An isoleucine sits on a helix of bacterial cyclic pyranopterin monophosphate synthase, offering a greasy foothold right beside a charged arginine. Both helices of a 64-residue minibinder leaned on it in the starting design, which was then mutated step by step, each time from the running best. All structures and changes in binding described here were computed, not measured.

Target sequence: MSKLTHINQNGNAHMVDVSGKAITTRTASAVGYVSMQAETLQLIVDGGHKKGDVFATARIAGIQAAKKCADLIPLCHPLALTSIRVELTPNIELQRVDIETFCKLDGKTGVEMEALTAASVTALTLYDMCKAVDKTMEISGIKVSEKRGGKSDW

Starting binder: SYKEWLEYNLEFVQKLKEDFMQMIEEENEDGEVSEDDEEILEEIREIIENLEEELEEEEEEESQ

In silico complex, binder last:
């Protein structure tokens, strides 16, 4: 058995007590877009229920990806997100689909990786569903657009 | 073809449903599903139903 002096000389209890860290509301938003031919974008827009199915499918895949971010990014830990939102907006003038994601939790860790993962997988899903029609699509502009609640807690 | 596109997307969404159901089952050993997750699962079912209906219409047109 190690001596108590031995443990005390290392100056600490056996466990770091994290109960003193403040739980705060943490949010992050990310953006991105998928560029495509005008004909492809029009097909998605004109499809009616098909338009809803493509955007809805990509949105749901993005929400799932935010929940599974720890499975994809080795230093991310599983988080209990309290809100996940994904929006896809056709932009006819720029010939692209704009993506915006938002993640929220009450906790001690920022959620920008979850927002980025959601945006990325939403874009990948849209690409995969439409690649038979348009092989020229580009995923671009993936970035954090807003992050709140975590600066003082580093 | 349009029919092939429908078949591809139907397979995609069916696998998304399976994966989503497995994920929420792992979160809830009792089998309880949050209202948010239940709404998502219902939306997935509606997407599948719409694709199946459209595929059925395409198959009827081919047999005429």
């Amino acid at each position: 058995m190690s001596k108590l002096t031995h443990i005390n000389q290392n100056g600490n209890a056996h466990m770091v007590d994290v109960s003193g860290k403040a739980i705060t509301t943490r949010t992050a938003s990310a953006v991105g877009y998928v560029s495509m031919q005008a004909e492809t974008l029009q097909l998605i827009v004109d499809g009616g229920h098909k338009k809803g199915d493509v955007f809805a499918t990509a949105r749901i895949a993005g929400i799932q990806a935010a929940k599974k971010c720890a499975d994809l990014i080795p230093l991310c830990h599983p988080l209990a997100l309290t809100s996940i939102r994904v929006e896809l907006t056709p932009n006819i003038e720029l010939q692209r689909v704009d993506i915006e994601t938002f993640c929220k939790l009450d906790g001690k860790t920022g959620v920008e990786m979850e927002a980025l993962t959601a945006a990325s997988v939403t874009a990948l899903t849209l690409y995969d569903m439409c690649k038979a029609v348009d092989k020229t699509m580009e995923i671009s502009g993936i970035k954090v657009s807003e992050k709140r609640g975590g600066k003082s807690d580093w | 073809s349009y029919k092939e596109w429908l078949e591809y997307n139907l397979e995609f969404v069916q696998k998304l449903k399976e994966d989503f159901m497995q994920m929420i089952e792992e979160e809830n050993e009792d089998g309880e599903v949050s209202e948010d997750d239940e709404e998502i699962l219902e939306e997935i079912r509606e997407i599948i139903e719409n694709l199946e209906e459209e595929l059925e219409e395409e198959e009827e047109e081919e047999s005429q």

## Mutant 1: Two tyrosines

Benchmarked against the starting design, the Trp5Tyr and Phe20Tyr mutant ranked higher for predicted binding. On the binder's first helix, Trp5 had rested against target Val54 and hydrogen-bonded to the backbone of Met129. Tyr5 settled instead among the target's Leu43, Cys130 and Val133.

Phe20 had made a backbone hydrogen bond to target Gln64. Tyr20 packed against Ile60 and Gln64 and hydrogen-bonded to Lys67, as suits a ring with a polar tip. Either mutation could explain the gain, and both were carried forward.

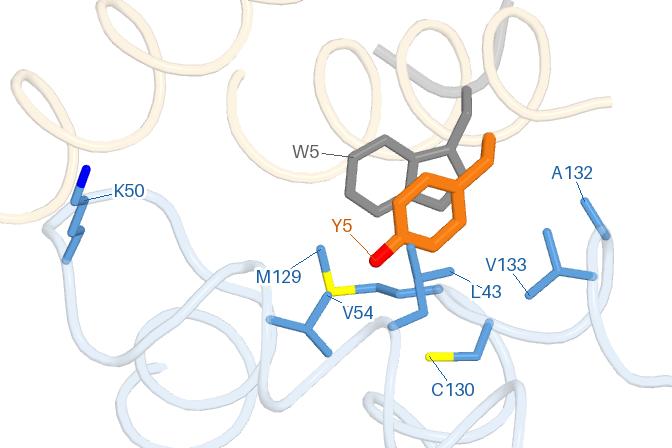
Trp5Tyr near target Leu43, Val54, Cys130 and Val133, with the old side chain gray, the new one orange and target residues blue. Here and below, any dashes link polar atoms that lie close in one sampled model; the discussion ignores those that don't recur across predictions.

## Mutant 2: Along the second helix

In this model, Asp37Pro, Glu43Asp and Ile47Thr appeared to leave the binder far worse at binding. Asp37 and Glu43 had formed salt bridges with target Lys67 and Arg59, respectively, while Ile47 had covered target Gly52 and Ala56. The mutant could not be placed reliably, so its contacts are unknown. Proline can disrupt a helix, aspartate has less reach than glutamate, and threonine offers less nonpolar surface, so each was a plausible culprit. None was kept.

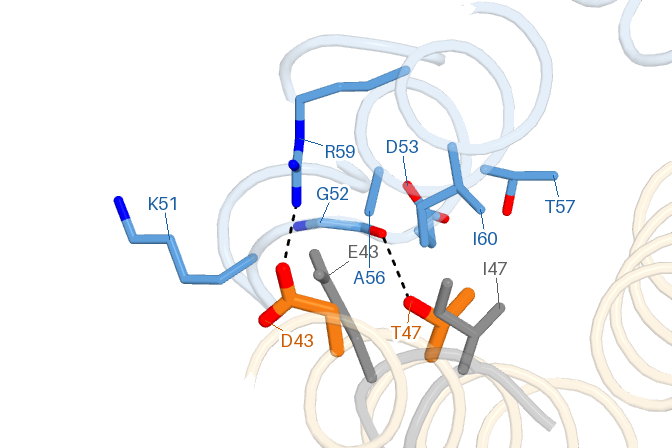
Ile47Thr and Glu43Asp with target Gly52, Ala56, Arg59 and Ile60.

## Mutant 3: Two aspartates

What Tyr20Asp and Glu46Asp did to predicted binding was weaken it sharply. Asp20 hydrogen-bonded to target Gln64 but gave up the ring's packing and its bond to Lys67. Binder Ile40 also lost touch with target Ile63. New salt bridges, from Asp46 to target Lys51 and from Glu54 to target Lys50, apparently could not compensate, and the pair was dropped.

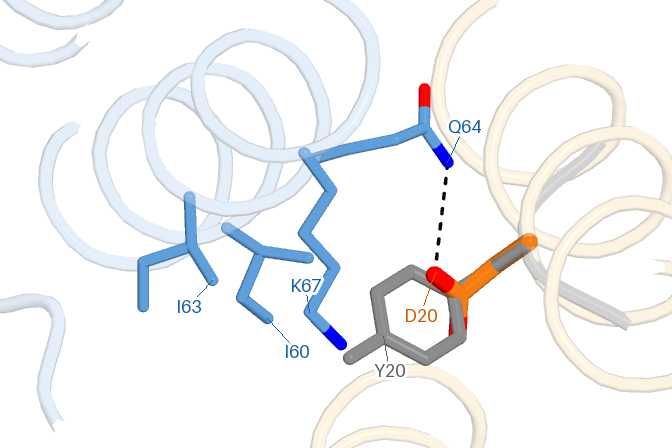
Tyr20Asp with target Ile60, Ile63, Gln64 and Lys67.

## Mutant 4: Positions 1 and 12

The computed verdict on Ser1Gly and Phe12Leu was affinity-enhancing. Position 1 made no lasting contact in either form, which points tentatively to position 12 on the first helix. Phenylalanine there had touched target Thr57, Thr125 and Met129, whereas leucine lay against Asp128 and Met129. The smaller side chain may have fitted more comfortably, though the contacts alone do not explain the gain. Both mutations joined the running best.

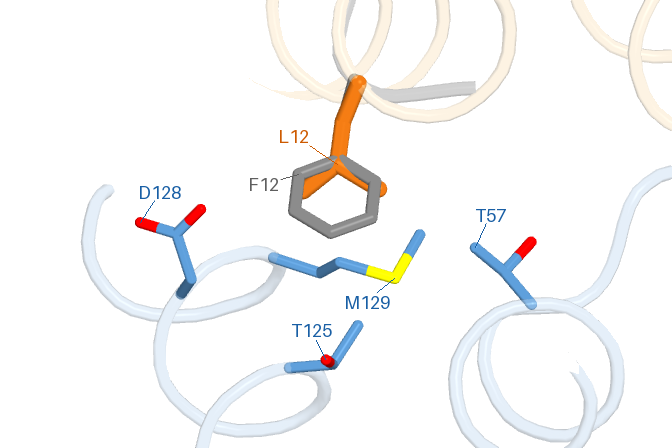
Phe12Leu with target Thr57, Thr125, Asp128 and Met129.

## Mutant 5: Positions 16, 44 and 50

Owing to Leu16Asp, Ile44Leu and Asn50Ser, the modelled complex weakened greatly. Leu16 had nestled against target Ile60 and Ala61. Aspartate only grazed that patch, and binder Tyr20 slipped off Ile60 too. Putting a charge against nonpolar surface was probably the main cost. On the second helix, position 44 stayed on Ile60, while position 50 traded packing against target Lys51 for a hydrogen bond to the Gly52 backbone. The set was discarded.

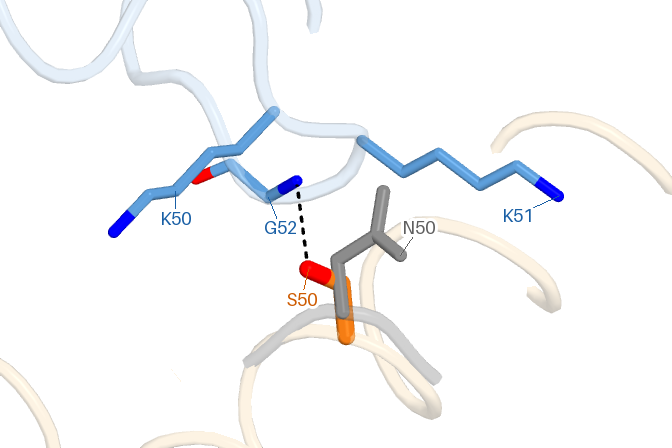
Asn50Ser with target Lys50, Lys51 and Gly52.

## Mutant 6: Positions 13 and 40

In a word, the prediction for Val13Asn and Ile40Val was worse. Asn13 kept valine's contact with target Thr57 and added a hydrogen bond. Val40, a carbon shorter than isoleucine, still reached target Ile60 but no longer Ile63. Elsewhere, binder Leu12 came away from target Asp128 and Met129, while Asn50 gained a bond to the backbone of target Lys51. The lost packing seems to have outweighed the new bonds, and neither mutation was kept.

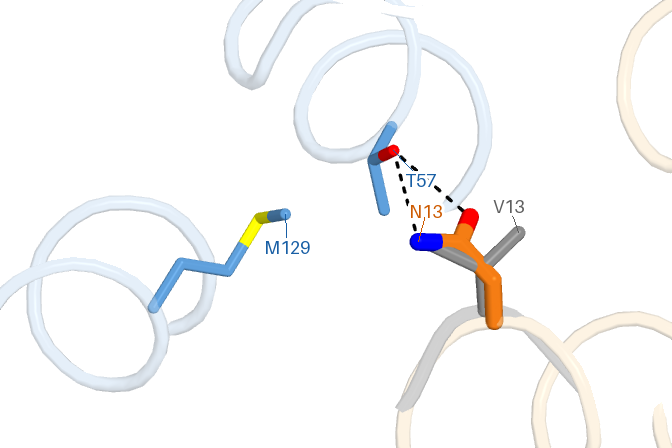
Val13Asn with target Thr57 and Met129.

## Mutant 7: Positions 8, 44 and 60

Against the running best, the Tyr8His, Ile44Leu and Glu60Ala mutant ranked higher for predicted binding. On the first helix, Tyr8 had divided its packing and hydrogen bonds between target Asp128 and Lys131. The more compact His8 concentrated on Asp128, bonding to both its side chain and its backbone.

Leu44 touched target Ile60 just as isoleucine had, and the binder's own position 60 had no steady partner before or after. That makes histidine the likeliest contributor, although it was never tested alone. All three were carried forward.

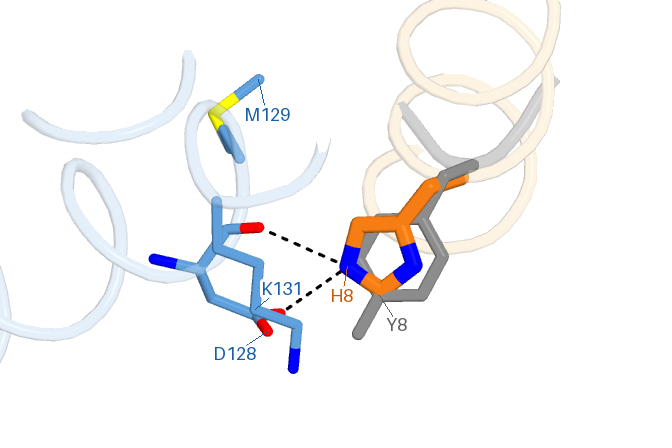
Tyr8His with target Asp128, Met129 and Lys131.

## Mutant 8: Positions 3, 5 and 29

In this model, Lys3Leu, Tyr5Phe and Glu29Gly appeared to leave the binder about as good at binding as before. Phe5 kept tyrosine's contacts with target Met129, Cys130 and Val133 and exchanged Leu43 for Val54, suggesting that the ring mattered more than its hydroxyl. Neither position 3 nor position 29, in the binder's loop, engaged the target in either form. The running best stood.

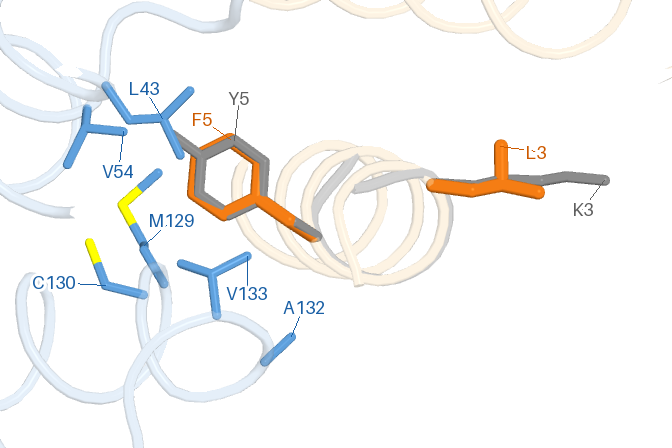
Tyr5Phe and Lys3Leu with target Leu43, Val54, Met129, Cys130 and Val133.

## Mutant 9: Positions 25 and 36

What Glu25Gln and Asp36Glu did to computed binding was leave it essentially as it was. These conservative swaps, one on each helix, involved no persistent target contact before or after. Binder Asn50 lost its packing against target Lys51 at no evident cost. Neither mutation was adopted.

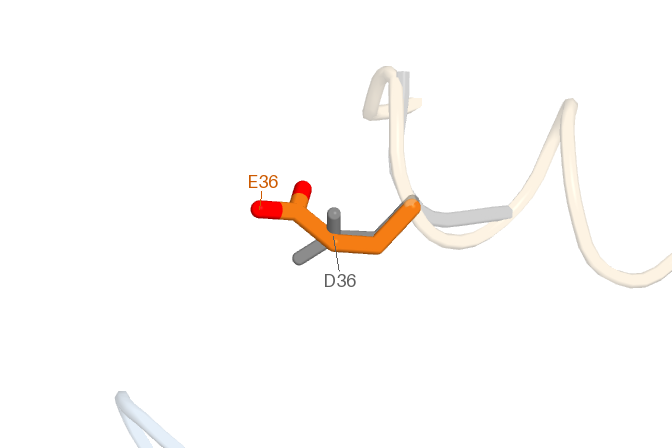
Asp36Glu, with no target residue near enough to be drawn.

## Mutant 10: A ring and a charge reversal

Ile40Tyr and Glu54Arg came out roughly affinity-neutral in the prediction. Tyr40 covered target Ile60 and Ile63 as isoleucine had, so there seemed to be room for a ring. Farther along the second helix, position 54 left target Lys51 to touch Gly47 and bond to its backbone. Binder Asp19 gained a backbone hydrogen bond to target Gln64, while Asn50 and Leu51 lost contact with the target's Lys51 and Gly52 loop. The running best was unchanged.

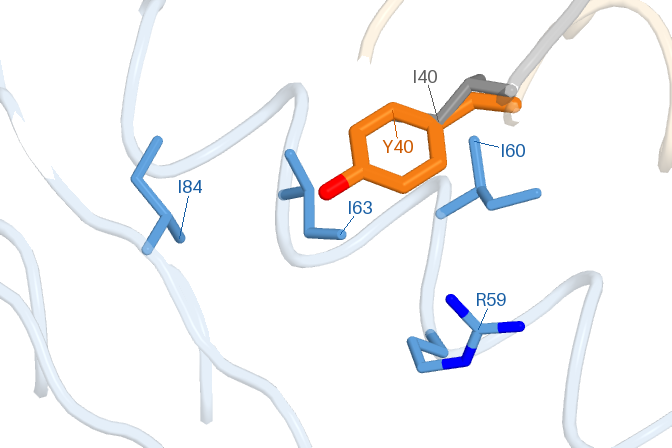
Ile40Tyr with target Arg59, Ile60, Ile63 and Ile84.

## Mutant 11: Along the first helix

Owing to Leu12Lys, Leu16Trp and Met23Gln, the predicted complex became much weaker. Lys12 formed a salt bridge with target Asp128, but lost leucine's contact with Thr125 and sat near the like charge of Lys131. Trp16 still covered target Ile60 and Ala61 and also reached Thr57. Gln23 replaced methionine's packing along target Gln64, Lys67 and Lys68 with a hydrogen bond to Lys68.

Binder Tyr5 also lost target Leu43, Met129 and Cys130, hinting that added bulk or charge had shifted the helix. All three mutations were rejected.

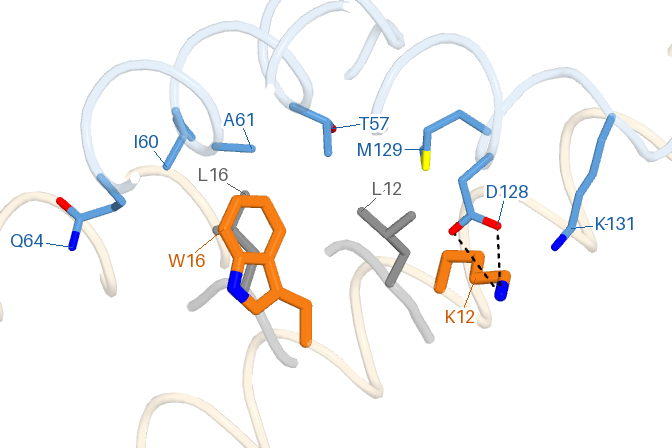
Leu16Trp and Leu12Lys with target Thr57, Ile60, Ala61, Asp128 and Lys131.

## Mutant 12: Positions 5 and 19

Summed up in a word, the modelled effect of Tyr5Phe and Asp19Ser was neutral. Phe5 matched tyrosine's contacts with target Leu43, Met129, Cys130 and Val133, again suggesting a dispensable hydroxyl. Ser19 hydrogen-bonded to target Gln64, which aspartate had only brushed, while binder Asn50 and Leu51 came off the target's loop. With no clear net gain, the pair was left behind.

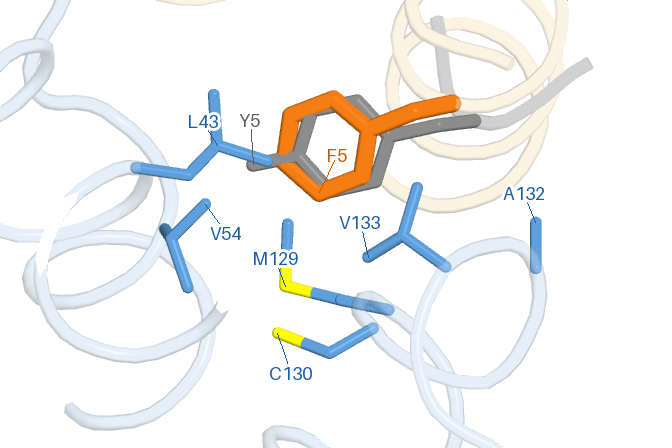
Tyr5Phe with target Leu43, Met129, Cys130 and Val133.

## Mutant 13: Positions 16 and 37

Benchmarked against the running best, the Leu16Tyr and Asp37Lys mutant ranked far lower for predicted binding. Reversing the charge at position 37 erased the salt bridge to target Lys67. Tyr16 retained leucine's contacts with target Ile60 and Ala61, but its bulk may have displaced other residues: binder Tyr20 lost both Ile60 and Lys67, and Tyr5 lost target Leu43. A new salt bridge from Glu54 to target Lys50 did not rescue the mutant, which was dropped.

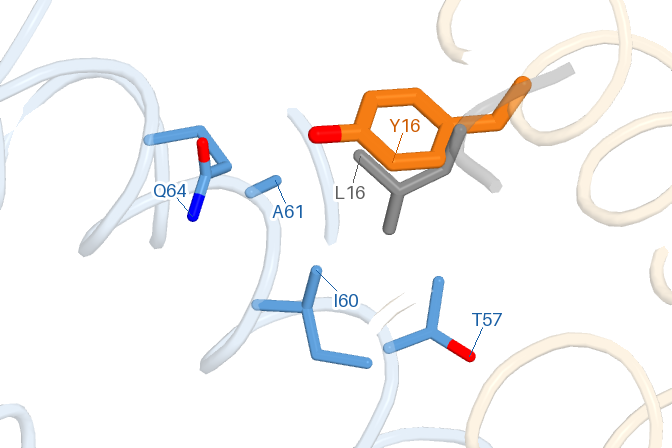
Leu16Tyr with target Thr57, Ile60, Ala61 and Gln64.

## Mutant 14: A reversion and an alanine

In this model, Leu44Ile and Glu54Ala appeared to make binding neither much better nor much worse. Either isomer at position 44 rested on target Ile60. Ala54 scarcely reached target Lys51, where glutamate had packed, and binder Asn50 lost that lysine too, suggesting that these loop contacts contributed little. The running best kept Leu44 and Glu54.

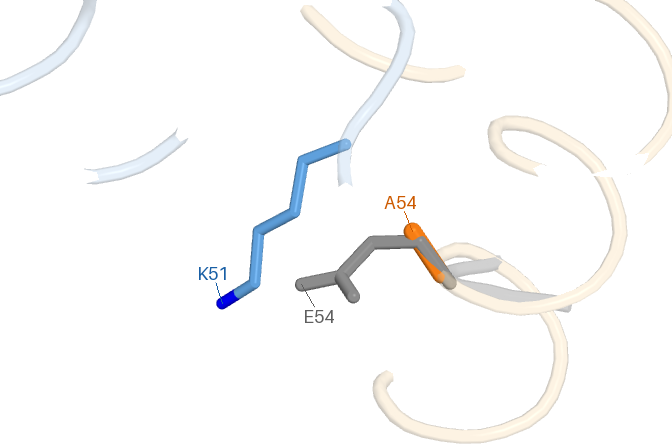
Glu54Ala with target Lys51.

## Mutant 15: Two nonpolar replacements

What Leu44Phe and Glu54Leu did to predicted binding was leave it about the same. Phe44 took over leucine's contact with target Ile60, while Leu54 found no steady partner. Binder Asn50 moved from target Lys51 to a hydrogen bond with Asp53, and Leu51 lost target Gly52. Position 44 seemed to accept several hydrophobic shapes, but neither mutation was retained.

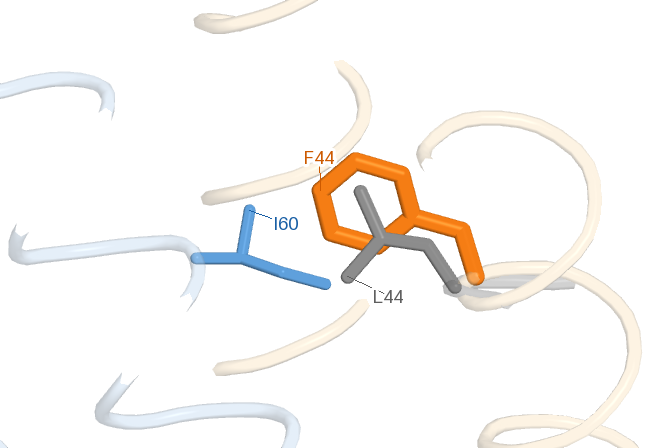
Leu44Phe with target Ile60.

## Mutant 16: Two valines

The computed verdict on Asn9Val and Leu16Val was strongly affinity-reducing. Val9 lay against target Met129 as asparagine had. Val16, however, lost leucine's packing on target Ile60 and Ala61 and merely skimmed the surface, although binder Asp19 gained a backbone hydrogen bond to target Gln64. Valine was probably too short at position 16, and it is also a poorer helix former than leucine. Both mutations were discarded.

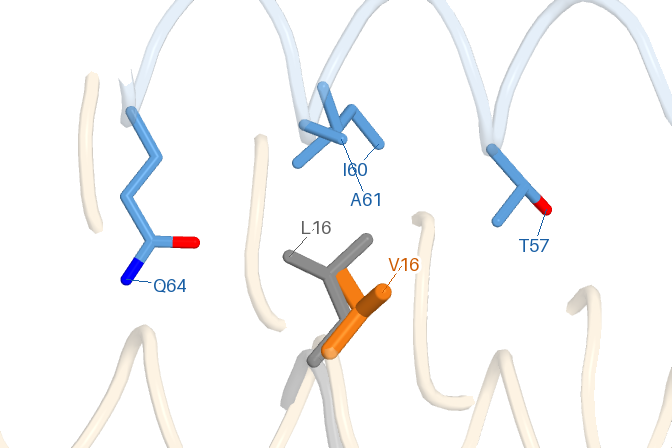
Leu16Val with target Thr57, Ile60, Ala61 and Gln64.

## The final design

Mutant 7 was the overall best, ranking far above the start for predicted binding, with a confidently modelled interface. It carried Ser1Gly, Trp5Tyr, Tyr8His, Phe12Leu, Phe20Tyr, Ile44Leu and Glu60Ala.

Final binder: GYKEYLEHNLELVQKLKEDYMQMIEEENEDGEVSEDDEEILEELREIIENLEEELEEEEAEESQ

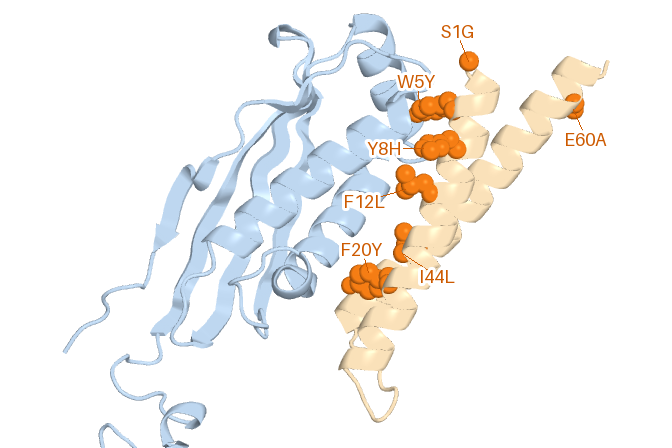
The whole final complex, with the target pale blue, the binder pale orange and side chains that differ from the start as orange spheres.

## What this target wants

The predictions favor hydrophobic cover around target Ile60, supplied by binder positions 16, 20, 40 and 44. Leucine looks best at 16: every mutant with a charged, shorter or bulkier residue there fared far worse, though each carried other mutations. Tyrosine suits 20, combining packing with a bond to target Lys67, while 40 and 44 appear to accept large aliphatic or aromatic side chains.

Around target Asp128 and Met129, the predictions favor tyrosine or phenylalanine at binder position 5, histidine at 8 and leucine at 12. They also support keeping the binder's Met23 and Ile47 for packing, and its Asp37 and Glu43 opposite target Lys67 and Arg59. Binder positions 50 and 54 seem to contribute less.

The changes to avoid appear to be proline or a positive charge at 37, charges at 12, 16 or 20, and trading snug nonpolar packing for an extra hydrogen bond or salt bridge.